This site on a bacterial lipoate--protein ligase poses a mixed chemical problem. Aromatic rings, acidic and basic side chains, and polar backbone groups lie close together, so a binder has to cover greasy surface while offering partners to the polar groups it takes out of water. The binder here is a 117-residue nanobody.

Target sequence: MHGEYKVPGGKLVVVDLDVQNGKLANVRLSGDFFLEPPDALDLINQALEGLPADADEARLARAVQDGLPAEAELFGFTPQAVAVTIRRALA

Starting nanobody: EVQLVESGGGLVQPGGSLTLSCAASGFTISTYNMAWYRQAPGKKRELVAYIFTDGSTNYMKSVKGRFTISRDNAKNSVYLQMNSLRAEDTAVYYCAAKKLRTNVMYWGQGTLVTVSS

Predicted structure:
């Protein structure tokens, strides 16, 4: 499954994922944004893994935020933008 | 072959200036986000400045107001103007290119900047 979201005033967010047993699987975030440190991207993907495929944007955004280390910096996107992108991939 | 080649590093006194250049070959930078990173001895590599394809920029706090990143797509090159240099700016400086829509990064070999009296 594939979803894309161009953040207003921001950058493109892209997600590829599967649904297995009603849960998000193999989540792969990419796009035109920048983040520091680079390995925070894997933490976002891991935070989304296994979440219910029917999770709303608020739940998805909280999971992303909670999975990020306190020092992480996101440029051109937000945890909410990731959640929107995931809901678009599942639509 | 994709290459990024940095130049312009050297020894400079505190308060001095340097211009770093990064020449790209094997691809055109017009569709890449470009960045400068640095790695000081015994420290992790860190972002210094980033320039998006639309020309918008971001800087780490410690260099904001002193460093300026720019791009010249016609020359396939990226620059870092470094002013008011300090001893803590001593590092190997790396040019990097991020391919749009992906997480793919290309790196140069680096250029050494030493700020010392």
């Amino acid at each position: 499954m594939h979803g894309e979201y161009k953040v207003p005033g921001g950058k493109l967010v892209v997600v590829d994922l599967d649904v297995q047993n009603g849960k998000l699987a193999n989540v792969r975030l990419s796009g035109d944004f920048f983040l520091e440190p680079p390995d925070a991207l894997d933490l976002i993907n891991q935070a989304l893994e296994g979440l219910p495929a029917d999770a709303d944007e608020a739940r998805l955004a909280r999971a992303v935020q909670d999975g990020l280390p306190a020092e992480a910096e996101l440029f051109g996107f937000t945890p909410q933008a990731v959640a929107v992108t995931i809901r678009r991939a599942l639509a | 072959e994709v290459q990024l080649v940095e130049s312009g590093g050297g020894l400079v006194q505190p308060g001095g200036s340097l211009t770093l250049s990064c020449a790209a070959s094997g691809f055109t930078i017009s569709t890449y986000n470009m960045a400068w990173y640095r790695q000081a001895p015994g420290k992790k590599r860190e972002l210094v400045a980033y320039i998006f394809t639309d020309g918008s920029t971001n800087y780490m706090k410690s260099v904001k107001g002193r460093f300026t990143i720019s791009r010249d797509n016609a020359k396939n090159s990226v620059y870092l103007q470094m002013n008011s240099l300090r001893a803590e700016d001593t590092a190997v400086y790396y040019c990097a290119a991020k391919k749009l829509r992906t997480n793919v990064m290309y790196w140069g070999q680096g250029t050494l900047v030493t700020v010392s009296s």

All structures and binding effects here are computed predictions, not laboratory measurements. Numbering runs sequentially along each chain, without an antibody scheme. Residues belong to the binder unless marked as the target's. Each candidate is made from and compared with the current lead, initially the starting nanobody.

## Candidate 1

Q: In CDR2, F52 rests against target K11 and N58 against target F75. In CDR3, R101 forms a salt bridge with target E4, touches target L12 and hydrogen-bonds through its backbone to target S30 and D32. Would F52→Y, N58→F and R101→Y hurt the binder's grip?

A: Yes, predicted binding is far weaker, and the lead stands. No reliable bound arrangement emerges. Losing the arginine's charge pairing is a plausible cause, but the three mutations cannot be separated.

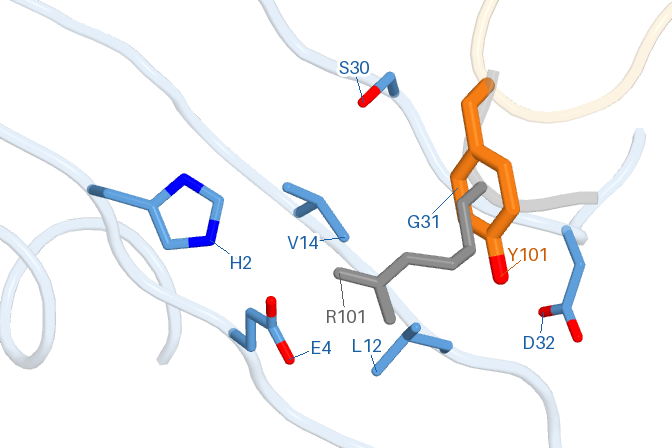
R101→Y near target E4, L12, S30 and D32, with the old side chain gray, the new one orange and target residues blue. Each close-up shows one of several predicted models, with close polar atoms joined by dashes; some don't hold up in repeat predictions, and the text doesn't count them.

## Candidate 2

Q: CDR2 residues Y50 and F52 contact target F34 and K11 respectively, while CDR3 residue L100 lies against target D32. How would you characterise Y50→K, F52→Y and L100→K together?

A: Unfavourable: modelled binding suffers, and none is kept. All three contacts survive, with K50 adding target F75 and Y52 adding target F34, so the contacts alone do not explain the decline.

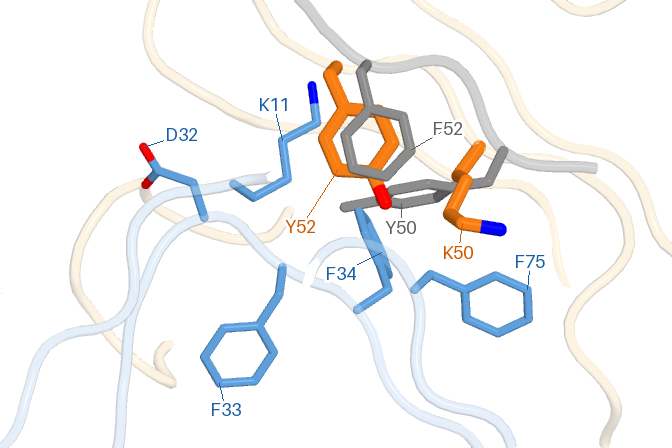
F52→Y and Y50→K beside target K11, F34 and F75.

## Candidate 3

Q: N103 in CDR3 hydrogen-bonds to the backbone of target L29 and touches target S30 and L41, while F52 meets target K11. Does combining F52→Q with N103→L help or harm?

A: It harms predicted binding severely and is dropped. The complex cannot be modelled with confidence. Leucine's side chain cannot replace the amide's hydrogen bond, though Q52 may also contribute.

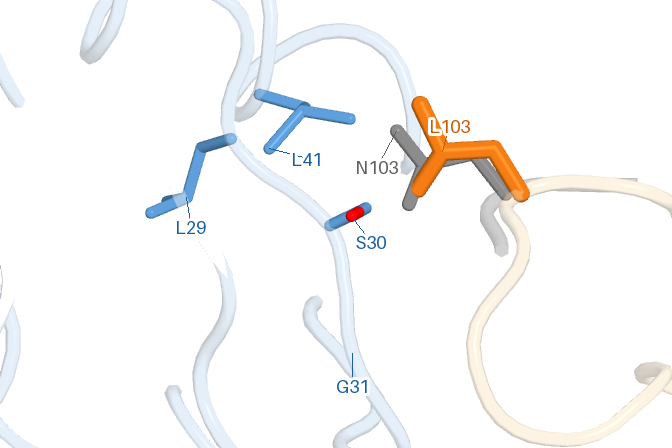
N103→L among target L29, S30, G31 and L41.

## Candidate 4

Q: Y50 lies against target F34 and N58 against target F75, while V104 in CDR3 has no lasting contact. If the current lead acquires Y50→G, N58→Y and V104→L, which way does binding move?

A: Upward, by prediction, and this becomes the current lead. Y58 touches both target F34 and F75, whereas G50 and L104 make no steady contact. Removing the ring at position 50 may give the target's aromatics room to settle, but no mutation is isolated.

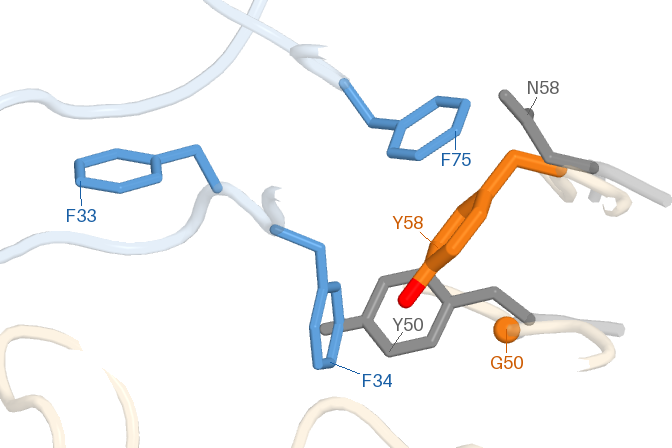
N58→Y and Y50→G facing target F33, F34 and F75.

## Candidate 5

Q: Y58 now contacts target F34 and F75, and T102 in CDR3 grazes target S30 and G31. Would Y58→N with T102→S weaken the grip?

A: No, it is predicted to improve it, and both mutations carry forward. N58 touches only target F75, and S102 keeps the same faint contacts. Framework L47 gains target F34, while R101 loses its backbone bond to target S30. The tyrosine at 58 therefore seems unnecessary, although the source of this gain is unclear.

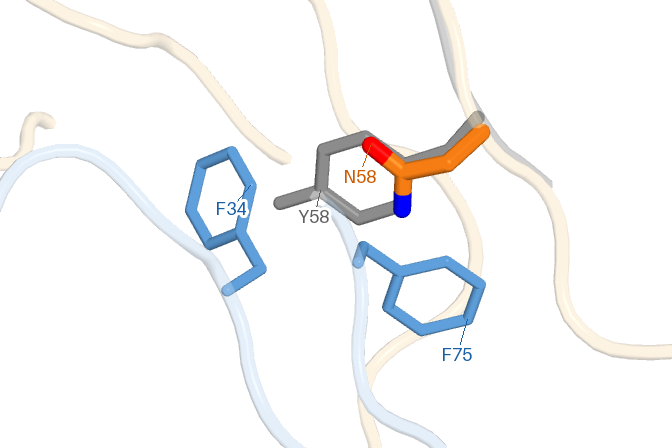
Y58→N next to target F34 and F75.

## Candidate 6

Q: A35 in CDR1 touches target F34, F52 now nestles among target K11, F33, F34 and F75, and L100 meets target D32. What is the effect of A35→D, F52→I and L100→D?

A: Strongly unfavourable in the prediction, so the lead is unchanged. No dependable pose is found. One new carboxylate would face an aromatic ring and the other an acid, both plausibly costly, and isoleucine may also fit differently.

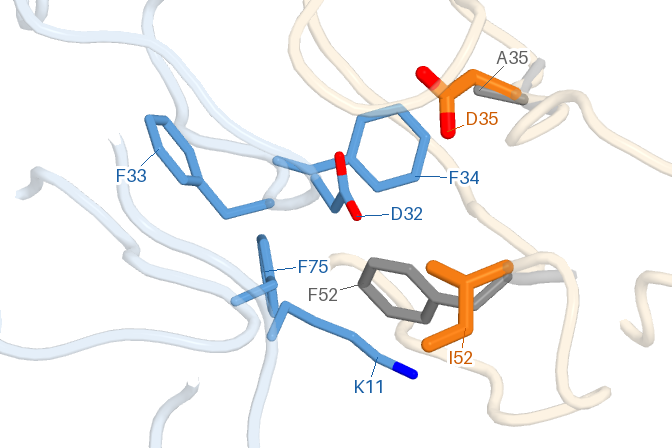
F52→I and A35→D laid onto the earlier design's pose, near target K11, F33, F34 and F75.

## Candidate 7

Q: D54 in CDR2 forms a salt bridge with target K11. Plainly, does D54→Y help or harm?

A: It harms computed binding greatly, and D54 stays. Tyrosine only brushes target K11, and K98 loses its hydrogen bond to the backbone of target F33. This single mutation suggests that the charge pair both attracts the target and helps align other contacts.

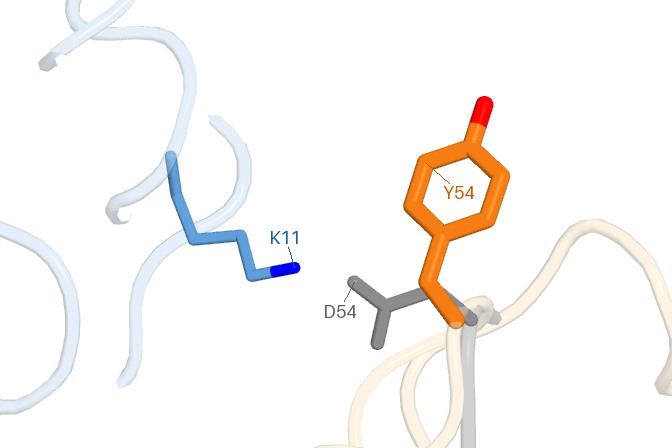
D54→Y beside target K11.

## Candidate 8

Q: S56 in CDR2 hydrogen-bonds to target K11. K98 in CDR3 bonds to the backbone of target G31 and F33 and leans on target F34. N103 bonds to the backbone of target L29 and touches target S30. Where would binding go with S56→D, K98→W and N103→Y?

A: Sharply downward, the prediction says, and the set is discarded. The binder has no convincing placement. Two bulky rings replace side chains that bond to target backbone, which probably outweighs any attraction between D56 and target K11.

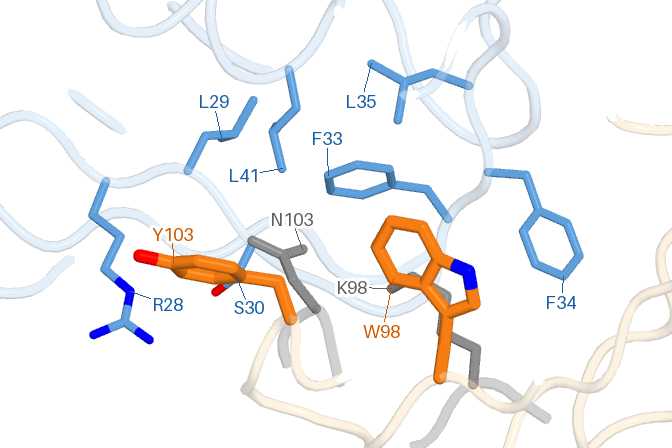
N103→Y and K98→W near target L29, S30, F33 and F34.

## Candidate 9

Q: Would K98→A alone, trimming the lysine that bonds to target G31 and F33 and lies along target F34, hurt the grip?

A: Yes, predicted binding is much weaker, so K98 remains. Alanine makes neither hydrogen bond and scarcely reaches target F34. Lysine probably suits this spot because its hydrocarbon stem can lie against the ring while its ammonium tip reaches backbone carbonyls.

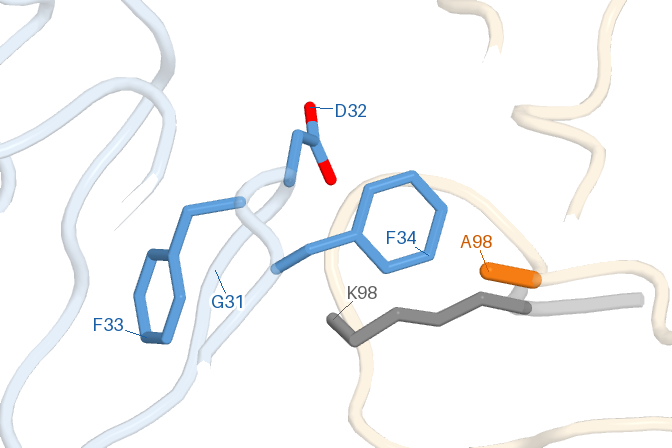
K98→A with target G31, D32, F33 and F34.

## Candidate 10

Q: S56 offers a hydrogen bond to target K11. How would you describe the effect of S56→A?

A: Neutral: expected binding is about the same, and the lead keeps serine. Alanine has no persistent target contact. The bond appears dispensable, perhaps because D54 already partners target K11.

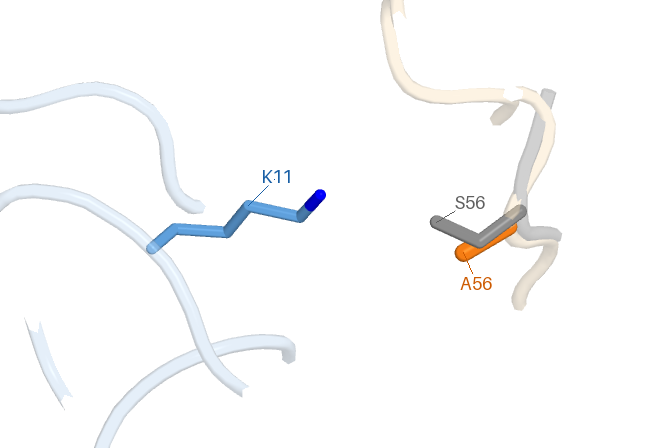
S56→A near target K11.

## Candidate 11

Q: N103 reaches the backbone of target L29 and rests on target S30. Is N103→S a help or a harm?

A: A harm to predicted binding, and it is not adopted. Serine holds no steady contact, K98 loses its bond to target F33, and framework E46 sits near the like-charged target E36. Serine is polar but probably too short to stand in for asparagine.

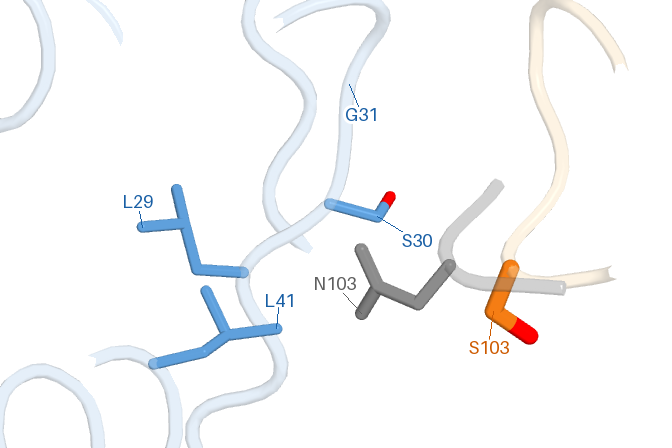
N103→S alongside target L29, S30, G31 and L41.

## Candidate 12

Q: L100 touches target D32. R101 pairs with target E4, lies on target L12 and bonds through its backbone to target D32. If the current lead takes L100→D and R101→K, which way does binding move?

A: Far downward in the model, so neither is kept. D100 puts negative charge against target D32, and K101 only skims target L12, G31 and D32, with no salt bridge. N103 loses its bond to target L29. New contacts from L47 to target L35 and M105 to target F34 do not compensate. Repulsion and the loss of arginine's reach may both matter.

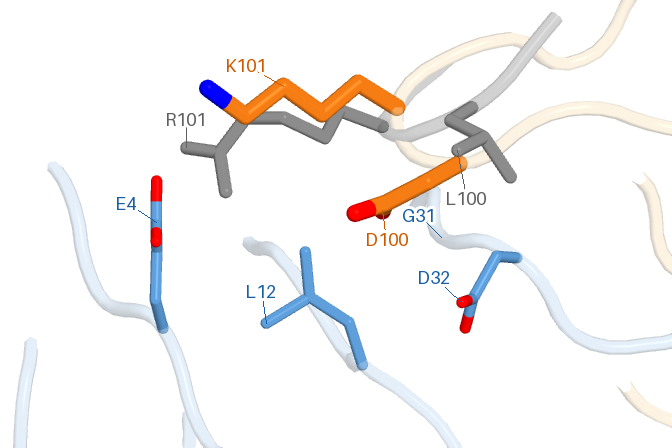
R101→K and L100→D near target E4, L12, G31 and D32.

## Candidate 13

Q: D54 pairs its charge with target K11. Would D54→T loosen the binder's hold?

A: Yes, by a large predicted margin, and aspartate is retained. Threonine still hydrogen-bonds to target K11, but K98 again loses its bond to target F33. With both a small and a large neutral replacement faring badly, negative charge looks like the important property.

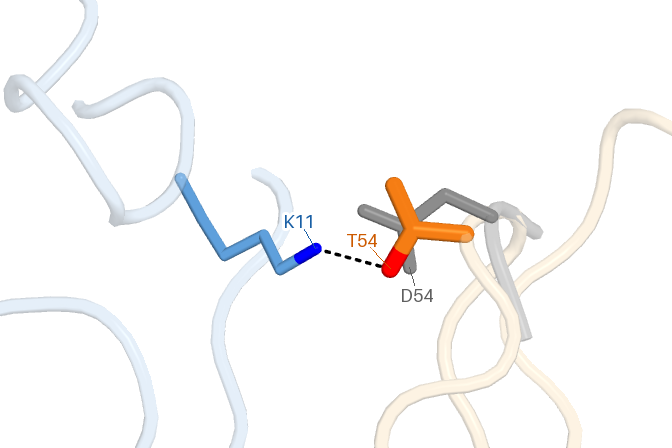
D54→T next to target K11.

## Candidate 14

Q: F52 sits among target K11, F33, F34 and F75, and L100 lies against target D32. What do F52→S and L100→Q do to binding?

A: Little: computed binding is roughly unaltered, and the lead stays. S52 hydrogen-bonds to target K11, and Q100 hardly meets target D32. In CDR1, N33 trades its bond to the backbone of target D32 for another to the same residue. Framework Y37 gains target P38, and E46 nears target E36. The new bonding and packing may offset the lost ring.

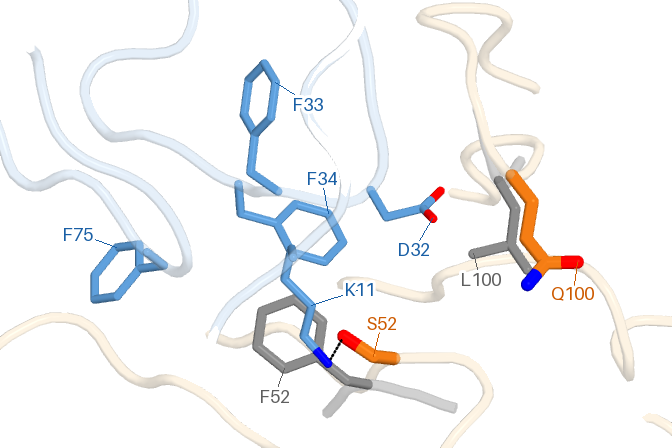
F52→S and L100→Q with target K11, D32, F33, F34 and F75.

## Candidate 15

Q: N33 bonds to the backbone of target D32 and touches target F34, while R101 engages target E4, L12 and D32. Do N33→S and R101→L help or harm?

A: They harm predicted binding badly and are set aside. No trustworthy pose results. Leucine cannot form the salt bridge and serine may fall short of the backbone, so either could be responsible.

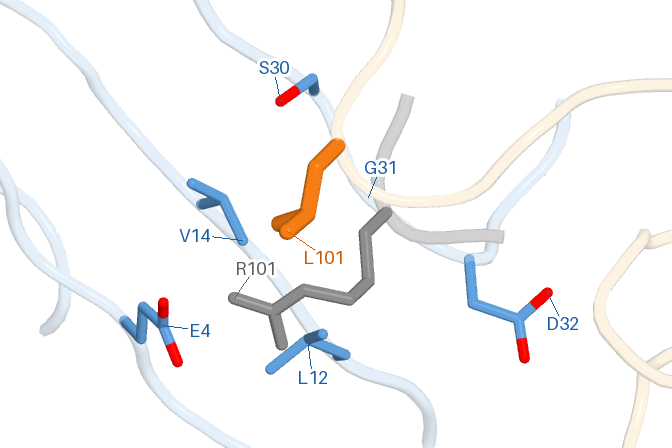
R101→L among target E4, L12, S30 and D32.

## Candidate 16

Q: I51 in CDR2 grazes target F34, K98 engages target G31, F33 and F34, and R101 meets target E4, L12 and D32. Where would I51→T, K98→Y and R101→H take binding?

A: Steeply downward, by prediction, leaving the lead in place. The bound geometry is uncertain. Since K98→A alone is so costly, losing the lysine is a likely contributor, and histidine, shorter and mostly neutral, probably replaces arginine poorly.

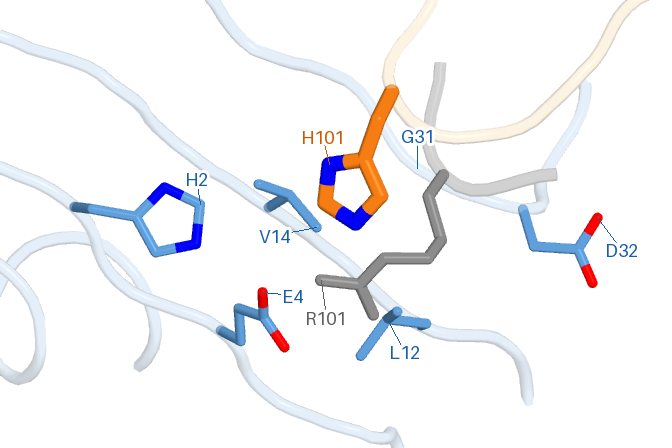
R101→H near target E4, L12, G31 and D32.

## Candidate 17

Q: I51 makes only glancing contact with target F34. Would I51→L hurt the grip?

A: No, it is predicted to improve it, and this becomes the current lead. Leucine touches target F34 just as lightly, and the only new feature is E46 near the like-charged target E36. These contacts do not explain the gain, though a subtle adjustment of CDR2 is possible.

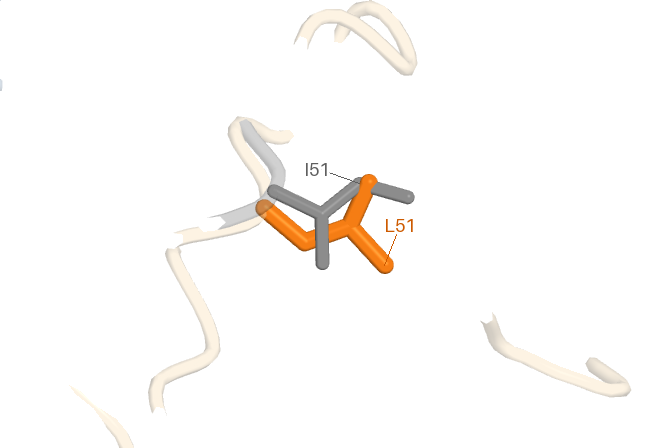
I51→L, with no target residue close enough to be drawn.

## What the predictions favour

Candidate 17 is the best design overall. It carries Y50→G, I51→L, T102→S and V104→L, has a confidently modelled interface, and is predicted to bind far better than the start.

Final nanobody: EVQLVESGGGLVQPGGSLTLSCAASGFTISTYNMAWYRQAPGKKRELVAGLFTDGSTNYMKSVKGRFTISRDNAKNSVYLQMNSLRAEDTAVYYCAAKKLRSNLMYWGQGTLVTVSS

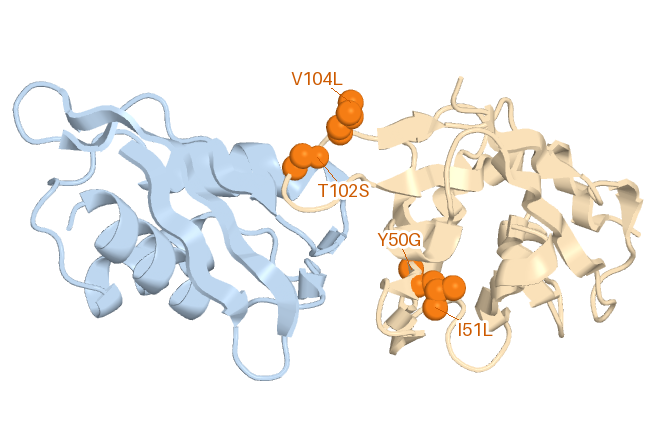
The whole final complex, with the target pale blue, the binder pale orange and side chains that differ from the start as orange spheres.

The predictions favour polar side chains with suitable charge and reach. Single mutations support aspartate at 54 for target K11, lysine at 98 for the backbone of target G31 and F33, and asparagine at 103 for the backbone of target L29. Arginine at 101, paired with target E4, also looks important, although it is only ever replaced alongside other residues. The evidence for N33 is thinner.

Around target F34 and F75, the modelled fit draws on A35, L47, F52 and N58, and more aromatic bulk is not required. Leucine is favoured at 51, while G50, S102 and L104 are supported only in combinations. Position 56 tolerates alanine, and serine at 52 with glutamine at 100 is tolerated as a pair. In the final model the framework extends the interface, with Y37 on target P38, K44 paired with target D39 and K61 against target E73, though none of these is tested by mutation.

The predictions argue against neutralising D54, shortening K98 or N103, and replacing R101. Less certainly, they disfavour rings at 98 and 103 and new acids facing target D32 or F34.